Researcher: The target is a CheW-like domain-containing protein: MSMMTAAAAAFESTDSQAIRIVTFLVEGRQFGVDVGLVREIKGWQATTPLPNTASYVLGVLNLRGTVITVFDFRQRLGLGPSPISRSSVILVLDLGRQPVGLLVDAVSDIVDIPRSDLRPPPEMLGVEEALHGIAVRGDKVIALPDLGMLVGGGVQTAELVPTQH

The starting nanobody is: EVQLVESGGGLVKPGGSLRLSCAASGFTFRIYTMAWFRQAPGKEREFVSAIRPYDRIDYARSVKGRFTISRDNAKNSLYLQMNSLRAEDTAVYYCAARRSNSRSLSEELFDYWGQGTLVTVSS

Predicted structure:
Amino acid sequence: MSMMTAAAAAFESTDSQAIRIVTFLVEGRQFGVDVGLVREIKGWQATTPLPNTASYVLGVLNLRGTVITVFDFRQRLGLGPSPISRSSVILVLDLGRQPVGLLVDAVSDIVDIPRSDLRPPPEMLGVEEALHGIAVRGDKVIALPDLGMLVGGGVQTAELVPTQH
Amino acid sequence: EVQLVESGGGLVKPGGSLRLSCAASGFTFRIYTMAWFRQAPGKEREFVSAIRPYDRIDYARSVKGRFTISRDNAKNSLYLQMNSLRAEDTAVYYCAARRSNSRSLSEELFDYWGQGTLVTVSS
């Protein structure tokens, strides 16, 4: 009796029931990425453009001896080039063999998401491969995109942030 | 170089428990879907359980409620806790990893495989 109660209490007191994410904004929409993938969060910095790259590839930066490619997330979503502002942020992410930069409109917060608030991607053709899932918190939705696949160009993105008039 | 190394297999009596581990290296572990498959003698390899990024979990019907999959992203490790073991759970258990977010968990979608660890459930 008491051993099972103590084990249940110990289990419930750990962070194994929550995932920590960095939230960010593009066109007023909330997105999230596992904090473990974030190397650093830095303000906008101009890049060196590269020829013959997709429109959403802004160019490269040298970050302390490491050259990284920077992607315009808004452009990748089909919404056109990001307008640069004082809130503009480059998320430096470990999405594969080399770190990459992701330009977003702003970073909102670092939050813990209970696993009970995580949902699979909506069952729509092409959307489920662009997302790892969604977090549903009351009436708010945070998309959890597969950023590595998105910067690799292998998935459809139009329905992650529907284009408005 | 990608490596997946299973451990923790062995002989156990029916109704017993066993914990399998898989050590992963050579890729960004937390963005991969990790899974366990098993192959009994003379049978095709079958899905056991998977855990996706952000810890979305699937179980085969035959093991749900008895097996628990988990991952430790800090240690690049995948686990399978097997309780209430039965003779039909006897198999070589394989750790597998894939990058894709496809809804299907068919074995052909998995990019990397371990060598397997033998679990024998016998009196």

Modeller: All structures and outcomes here are computed predictions, and none has been tested experimentally.

Researcher: Numbering sequentially along each chain, the first round makes the binder mutations Ile31→Tyr in CDR1, Arg56→Trp in CDR2 and Arg103→His in CDR3. What happens?

Modeller: The set is strongly disfavored by the calculation. Originally Ile31 rests against target Leu37, Arg56 meets target Pro120 and hydrogen-bonds to the His132 backbone, and Arg103 forms a salt bridge with target Glu128. The variant cannot be placed reliably, so no single mutation can be blamed. The starting sequence remains the working design.

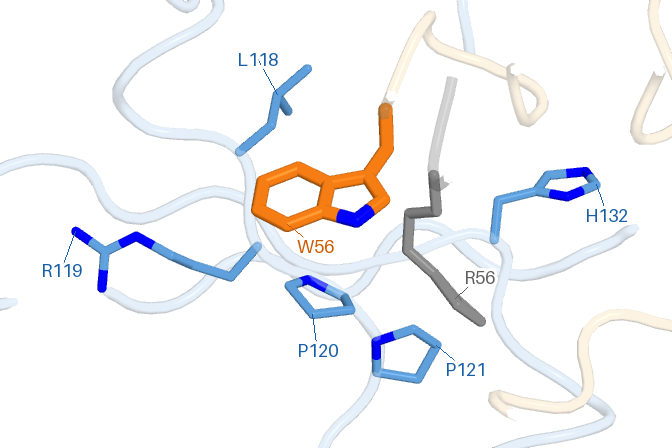
Arg56→Trp is shown near target Leu118, Pro120 and His132, with the old side chain gray, the new one orange and target residues blue. Here and below, any dashes link polar atoms that lie close in one sampled model; the text counts only contacts that most of the models share.

Researcher: What about Arg56→Phe, with Ser100→Arg and Ser102→Arg in CDR3?

Modeller: The calculation favors them, and all three enter the working design. Phe56 gives up the hydrogen bond but lies against target Leu118, Arg119, Pro120 and Gly133. Arg102 turns a glancing contact with target Glu129 into a salt bridge, while Arg100 only brushes target Met149. Aromatic packing and charge pairing may both help, but their effects are not separated.

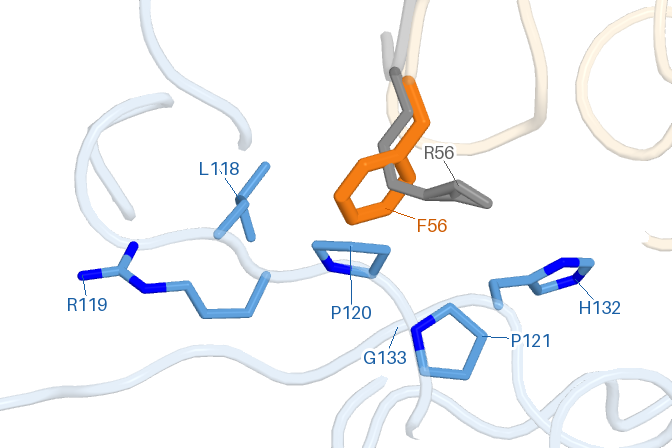
Arg56→Phe is shown beside target Leu118, Arg119, Pro120 and Gly133.

Researcher: How does Thr33→Ile in CDR1 fare?

Modeller: It makes essentially no difference and is not kept. Neither side chain has a steady contact with the target, although binder Arg100 gains a salt bridge to target Glu129.

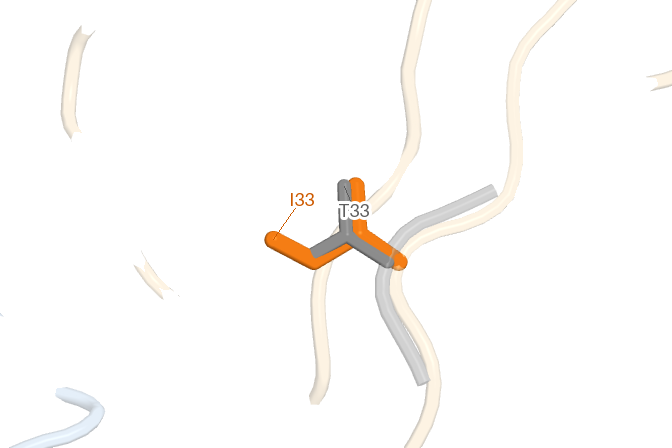
Thr33→Ile is shown with no target residue close enough to draw.

Researcher: And Arg99→Leu in CDR3?

Modeller: This is favored and joins the working design. Arg99 pairs with target Asp146 and touches Met149, whereas leucine sits against target Gly148 and Val151. A nonpolar side chain seems to suit that helical patch, and binder Arg100 now pairs with Asp146, despite nearing the like charge of target Arg76. Binder Thr28 also gains a hydrogen bond to the target's Leu95 backbone.

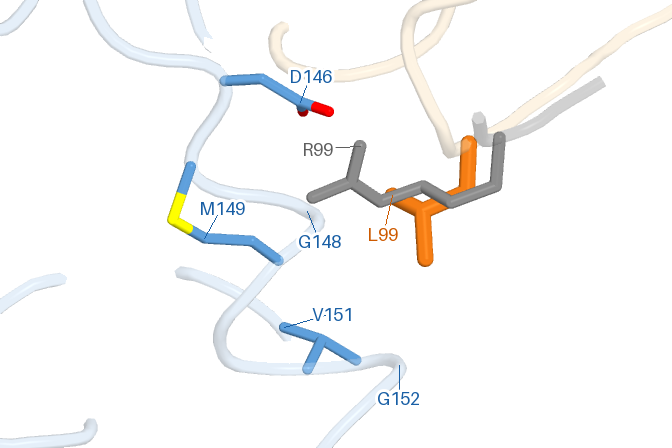
Arg99→Leu is shown with target Asp146, Gly148, Met149 and Val151.

Researcher: What comes of Pro53→Tyr and Phe56→Thr in CDR2, plus Arg103→Lys?

Modeller: They are heavily disfavored and are dropped. In the working design, Pro53 and Phe56 both contact target His132, and Arg103 pairs with target Glu128. Tyrosine may crowd the histidine and threonine may cover too little surface, but with no dependable placement for the variant, that is conjecture.

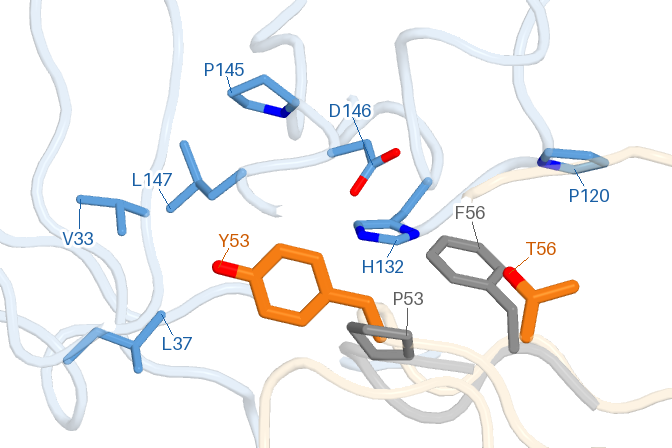
Phe56→Thr and Pro53→Tyr are laid onto the earlier design's pose, near target Leu37, Pro120 and His132.

Researcher: Take Asp55→Gly and Ile57→Thr in CDR2, with Leu99→Ser and Arg100→Glu. What is the result?

Modeller: The calculation strongly disfavors this, so the working design stands. Gly55 loses the salt bridge to target Arg115, Ser99 leaves target Gly148 and Val151, and Glu100 loses the pairing with target Asp146, which may repel it. Position 57 has no steady contact either way. Any of these losses could contribute.

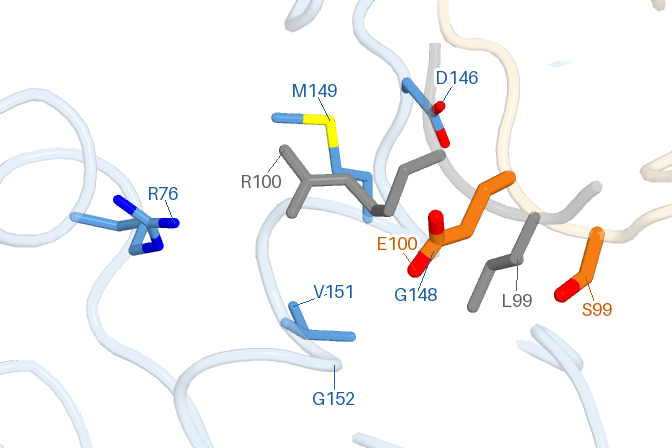
Arg100→Glu and Leu99→Ser are shown near target Arg76, Asp146, Gly148 and Val151.

Researcher: How about Pro53→Ile, with Arg100→Lys, Asn101→Pro and Arg102→Glu in CDR3?

Modeller: That combination is disfavored by a wide margin and set aside. Asn101 hydrogen-bonds to the backbone of target Glu129 and Leu131, which proline cannot do because it has no donor. The binder shifts, with Pro101 moving to target Leu95, Lys100 leaving target Asp146 and Glu102 grazing that acidic residue. Ile53 adds contact with target Leu37, but the disrupted polar network in CDR3 plausibly matters more.

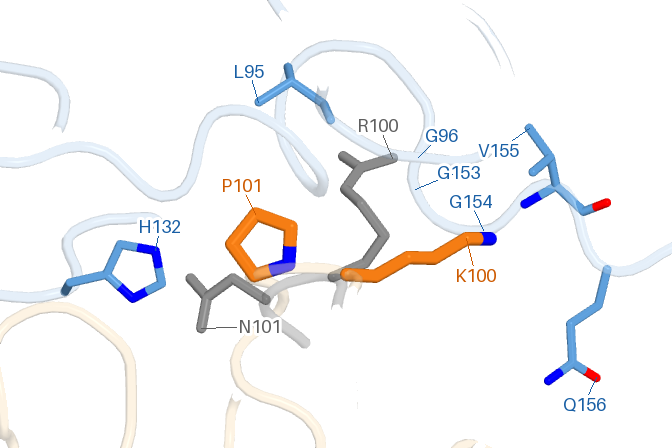
Asn101→Pro and Arg100→Lys are shown near target Leu95, Gly96 and His132, with the old binder laid onto the new pose.

Researcher: What does Ile31→Pro do?

Modeller: It is strongly disfavored by the calculation and is not adopted. Proline touches target Leu37 and Leu95 just as isoleucine does, but binder Thr28 loses its hydrogen bonds to the backbone of target Leu95 and Gly96. The cost may come from proline constraining the CDR1 loop.

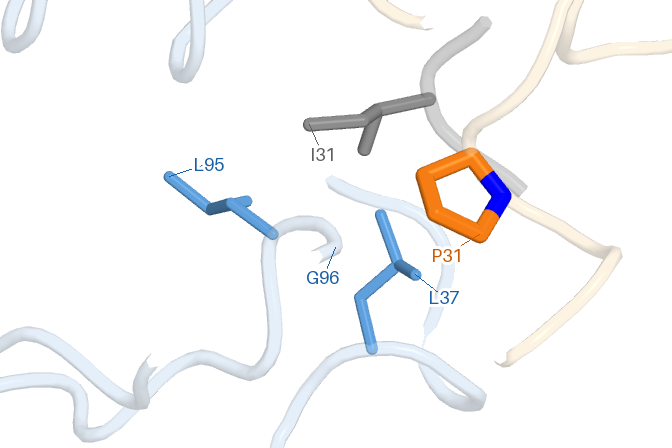
Ile31→Pro is shown against target Leu37, Leu95 and Gly96.

Researcher: And Phe29→Leu, Ile31→Pro and Thr33→Ile in CDR1, with Leu105→Phe in CDR3?

Modeller: Together they are favored, and all four pass into the working design. Pro31 adds target Gly96 to its contacts, and Ile33 reaches target His132. Binder Thr28 trades its earlier hydrogen bonds for a backbone-to-backbone one with Gly96, and framework Val2 meets target Arg97. Positions 29 and 105 have no steady target contact before or after. Since Pro31 alone is harmful and Ile33 alone is neutral in an earlier design, the gain probably depends on how the residues shape the loop together.

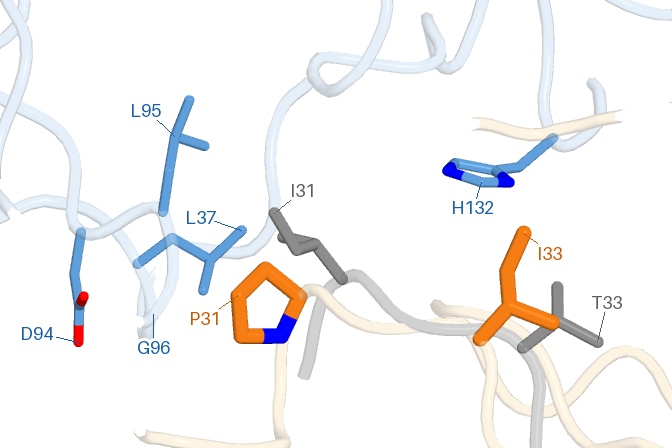
Ile31→Pro and Thr33→Ile are shown with target Leu37, Leu95, Gly96 and His132.

Researcher: What follows from Arg30→Trp and Tyr32→Phe in CDR1, with Arg52→Leu in CDR2?

Modeller: The calculation disfavors them sharply, and none is kept. Arg30 forms a salt bridge with target Asp34 and lies against Gly36 and Leu37, while Tyr32 and Arg52 only skim the target. Losing that bridge is a reasonable suspect, but the variant has no trustworthy pose to confirm it.

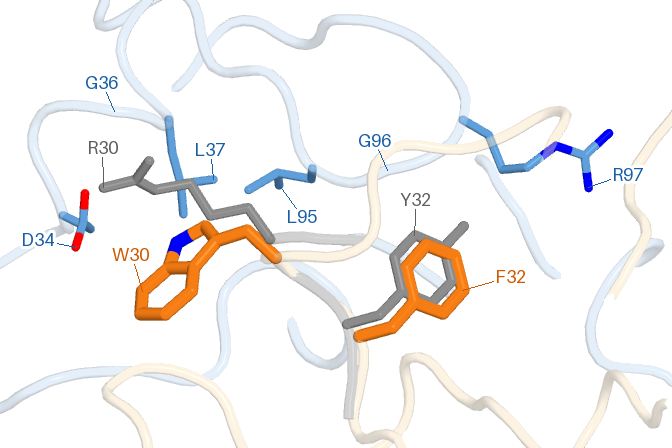
Arg30→Trp and Tyr32→Phe are shown near target Asp34, Leu37, Leu95 and Arg97.

Researcher: How do Pro31→Ile and Leu99→Ser fare with Ile57→Thr and Asp58→Glu in CDR2?

Modeller: They are strongly disfavored, leaving the working design unchanged. Ile31 keeps target Leu37 and Leu95 and adds Leu147, but the binder's contacts from Thr28 to target Gly96 and from Val2 to target Arg97 disappear. Ser99 hydrogen-bonds to the target's Gly148 backbone and touches Val151, while positions 57 and 58 stay out of contact. Both the altered CDR1 and the missing leucine may contribute.

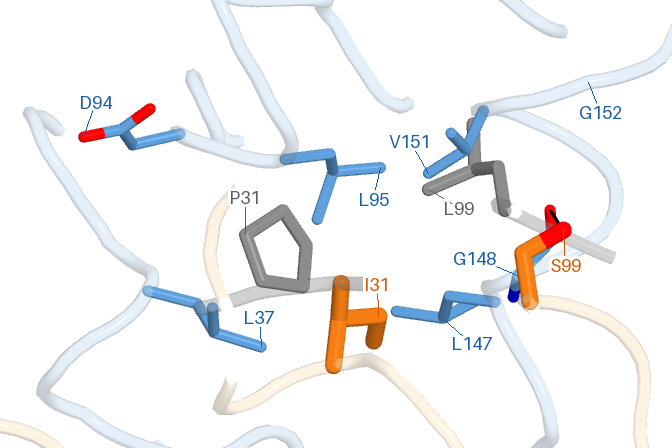
Pro31→Ile and Leu99→Ser are shown with target Leu37, Leu95, Gly148 and Val151.

Researcher: What about Asp55→Glu?

Modeller: The calculation is about indifferent, so aspartate stays. Glutamate still lies against target Arg115 but loses the salt bridge, suggesting that this particular bridge is not essential.

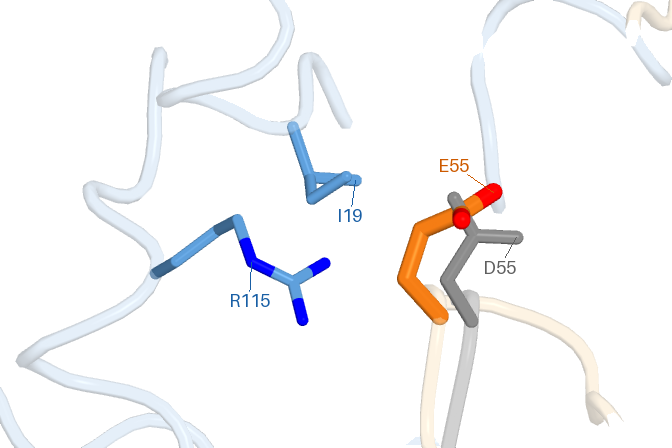
Asp55→Glu is shown beside target Ile19 and Arg115.

Researcher: And Pro31→Ile, Phe56→Leu and Leu99→Arg?

Modeller: This round is heavily disfavored and discarded. The binder shifts, Ile31 retains only target Leu37, and Leu56 retains only target Leu118. Arg99 exchanges target Gly148 for a salt bridge with Asp146, which apparently cannot offset the reduced packing and the loss of binder Thr28's backbone hydrogen bond.

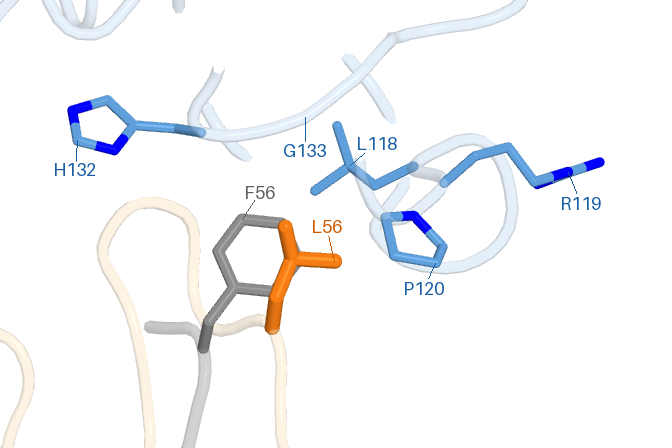
Phe56→Leu is shown near target Leu118, Arg119, His132 and Gly133.

Researcher: What does Leu99→Ser do by itself?

Modeller: It is strongly disfavored by the calculation, so leucine stays. Serine loses target Gly148 and only grazes Asp146. Farther away, binder Pro31 loses target Gly96, and binder Asp55 swaps its salt bridge to target Arg115 for a backbone hydrogen bond. This isolates position 99 as important, perhaps because leucine's nonpolar bulk helps seat the whole binder.

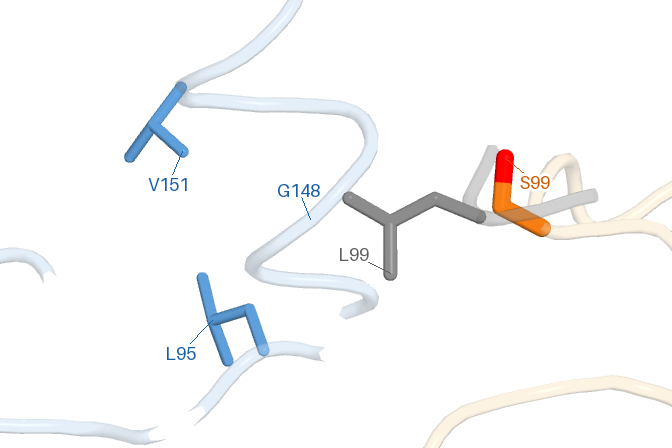
Leu99→Ser is shown with target Leu95, Gly148 and Val151.

Researcher: What happens with Pro31→Ile, Ile33→Val, Asp55→Gly and Arg102→Ile?

Modeller: The calculation disfavors them by a large margin, and the working design holds. The pose shifts, Ile31 loses target Gly96, and the shorter Val33 no longer reaches target His132. Gly55 and Ile102 give up the salt bridges to target Arg115 and Glu129, respectively. The cost cannot be assigned to any one mutation.

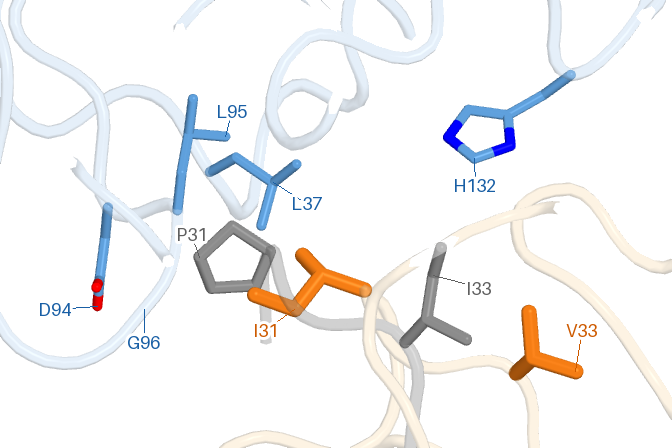
Pro31→Ile and Ile33→Val are shown near target Leu37, Leu95, Gly96 and His132.

Researcher: Which design is best overall?

Modeller: The one from round nine, which is strongly favored over the start and has a confidently predicted interface. It carries Phe29→Leu, Ile31→Pro, Thr33→Ile, Arg56→Phe, Arg99→Leu, Ser100→Arg, Ser102→Arg and Leu105→Phe.

Its sequence is: EVQLVESGGGLVKPGGSLRLSCAASGFTLRPYIMAWFRQAPGKEREFVSAIRPYDFIDYARSVKGRFTISRDNAKNSLYLQMNSLRAEDTAVYYCAARLRNRRSFSEELFDYWGQGTLVTVSS

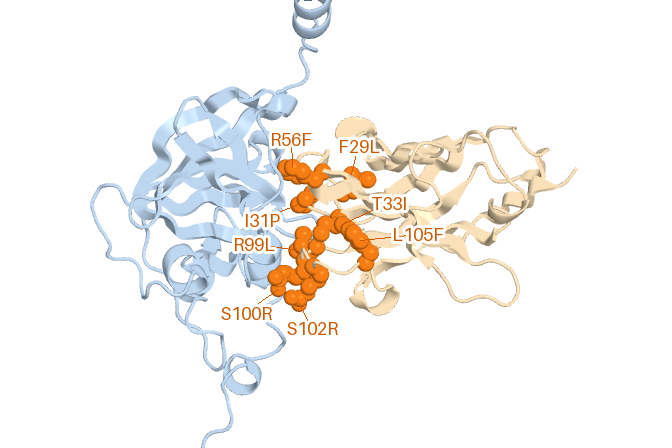
The whole final complex is shown with the target pale blue, the binder pale orange and side chains that differ from the start as orange spheres.

Researcher: What does this target want from a binder?

Modeller: The predictions favor nonpolar packing combined with well-placed charges. The clearest case is leucine at binder position 99, against target Gly148, where it outdoes both arginine and serine. With evidence only from combined mutations, they also favor phenylalanine at 56 beside target Leu118 and Gly133, and Pro31 with Ile33 over target Leu37, Leu95 and His132, accompanied by binder Leu29 and Phe105.

Binder arginines at 30, 100, 102 and 103 meet target Asp34, Asp146, Glu129 and Glu128, respectively. Binder Asn101, Thr28 and Tyr54 supply hydrogen bonds to the target backbone, though the latter two are never varied. Position 55 accepts either acidic residue beside target Arg115.

The predictions argue against serine at 99 and against introducing Pro31 alone. They also disfavor combinations that remove the paired arginines, shrink Phe56, or put proline and acidic residues into the stretch of CDR3 that faces the target's acidic side chains.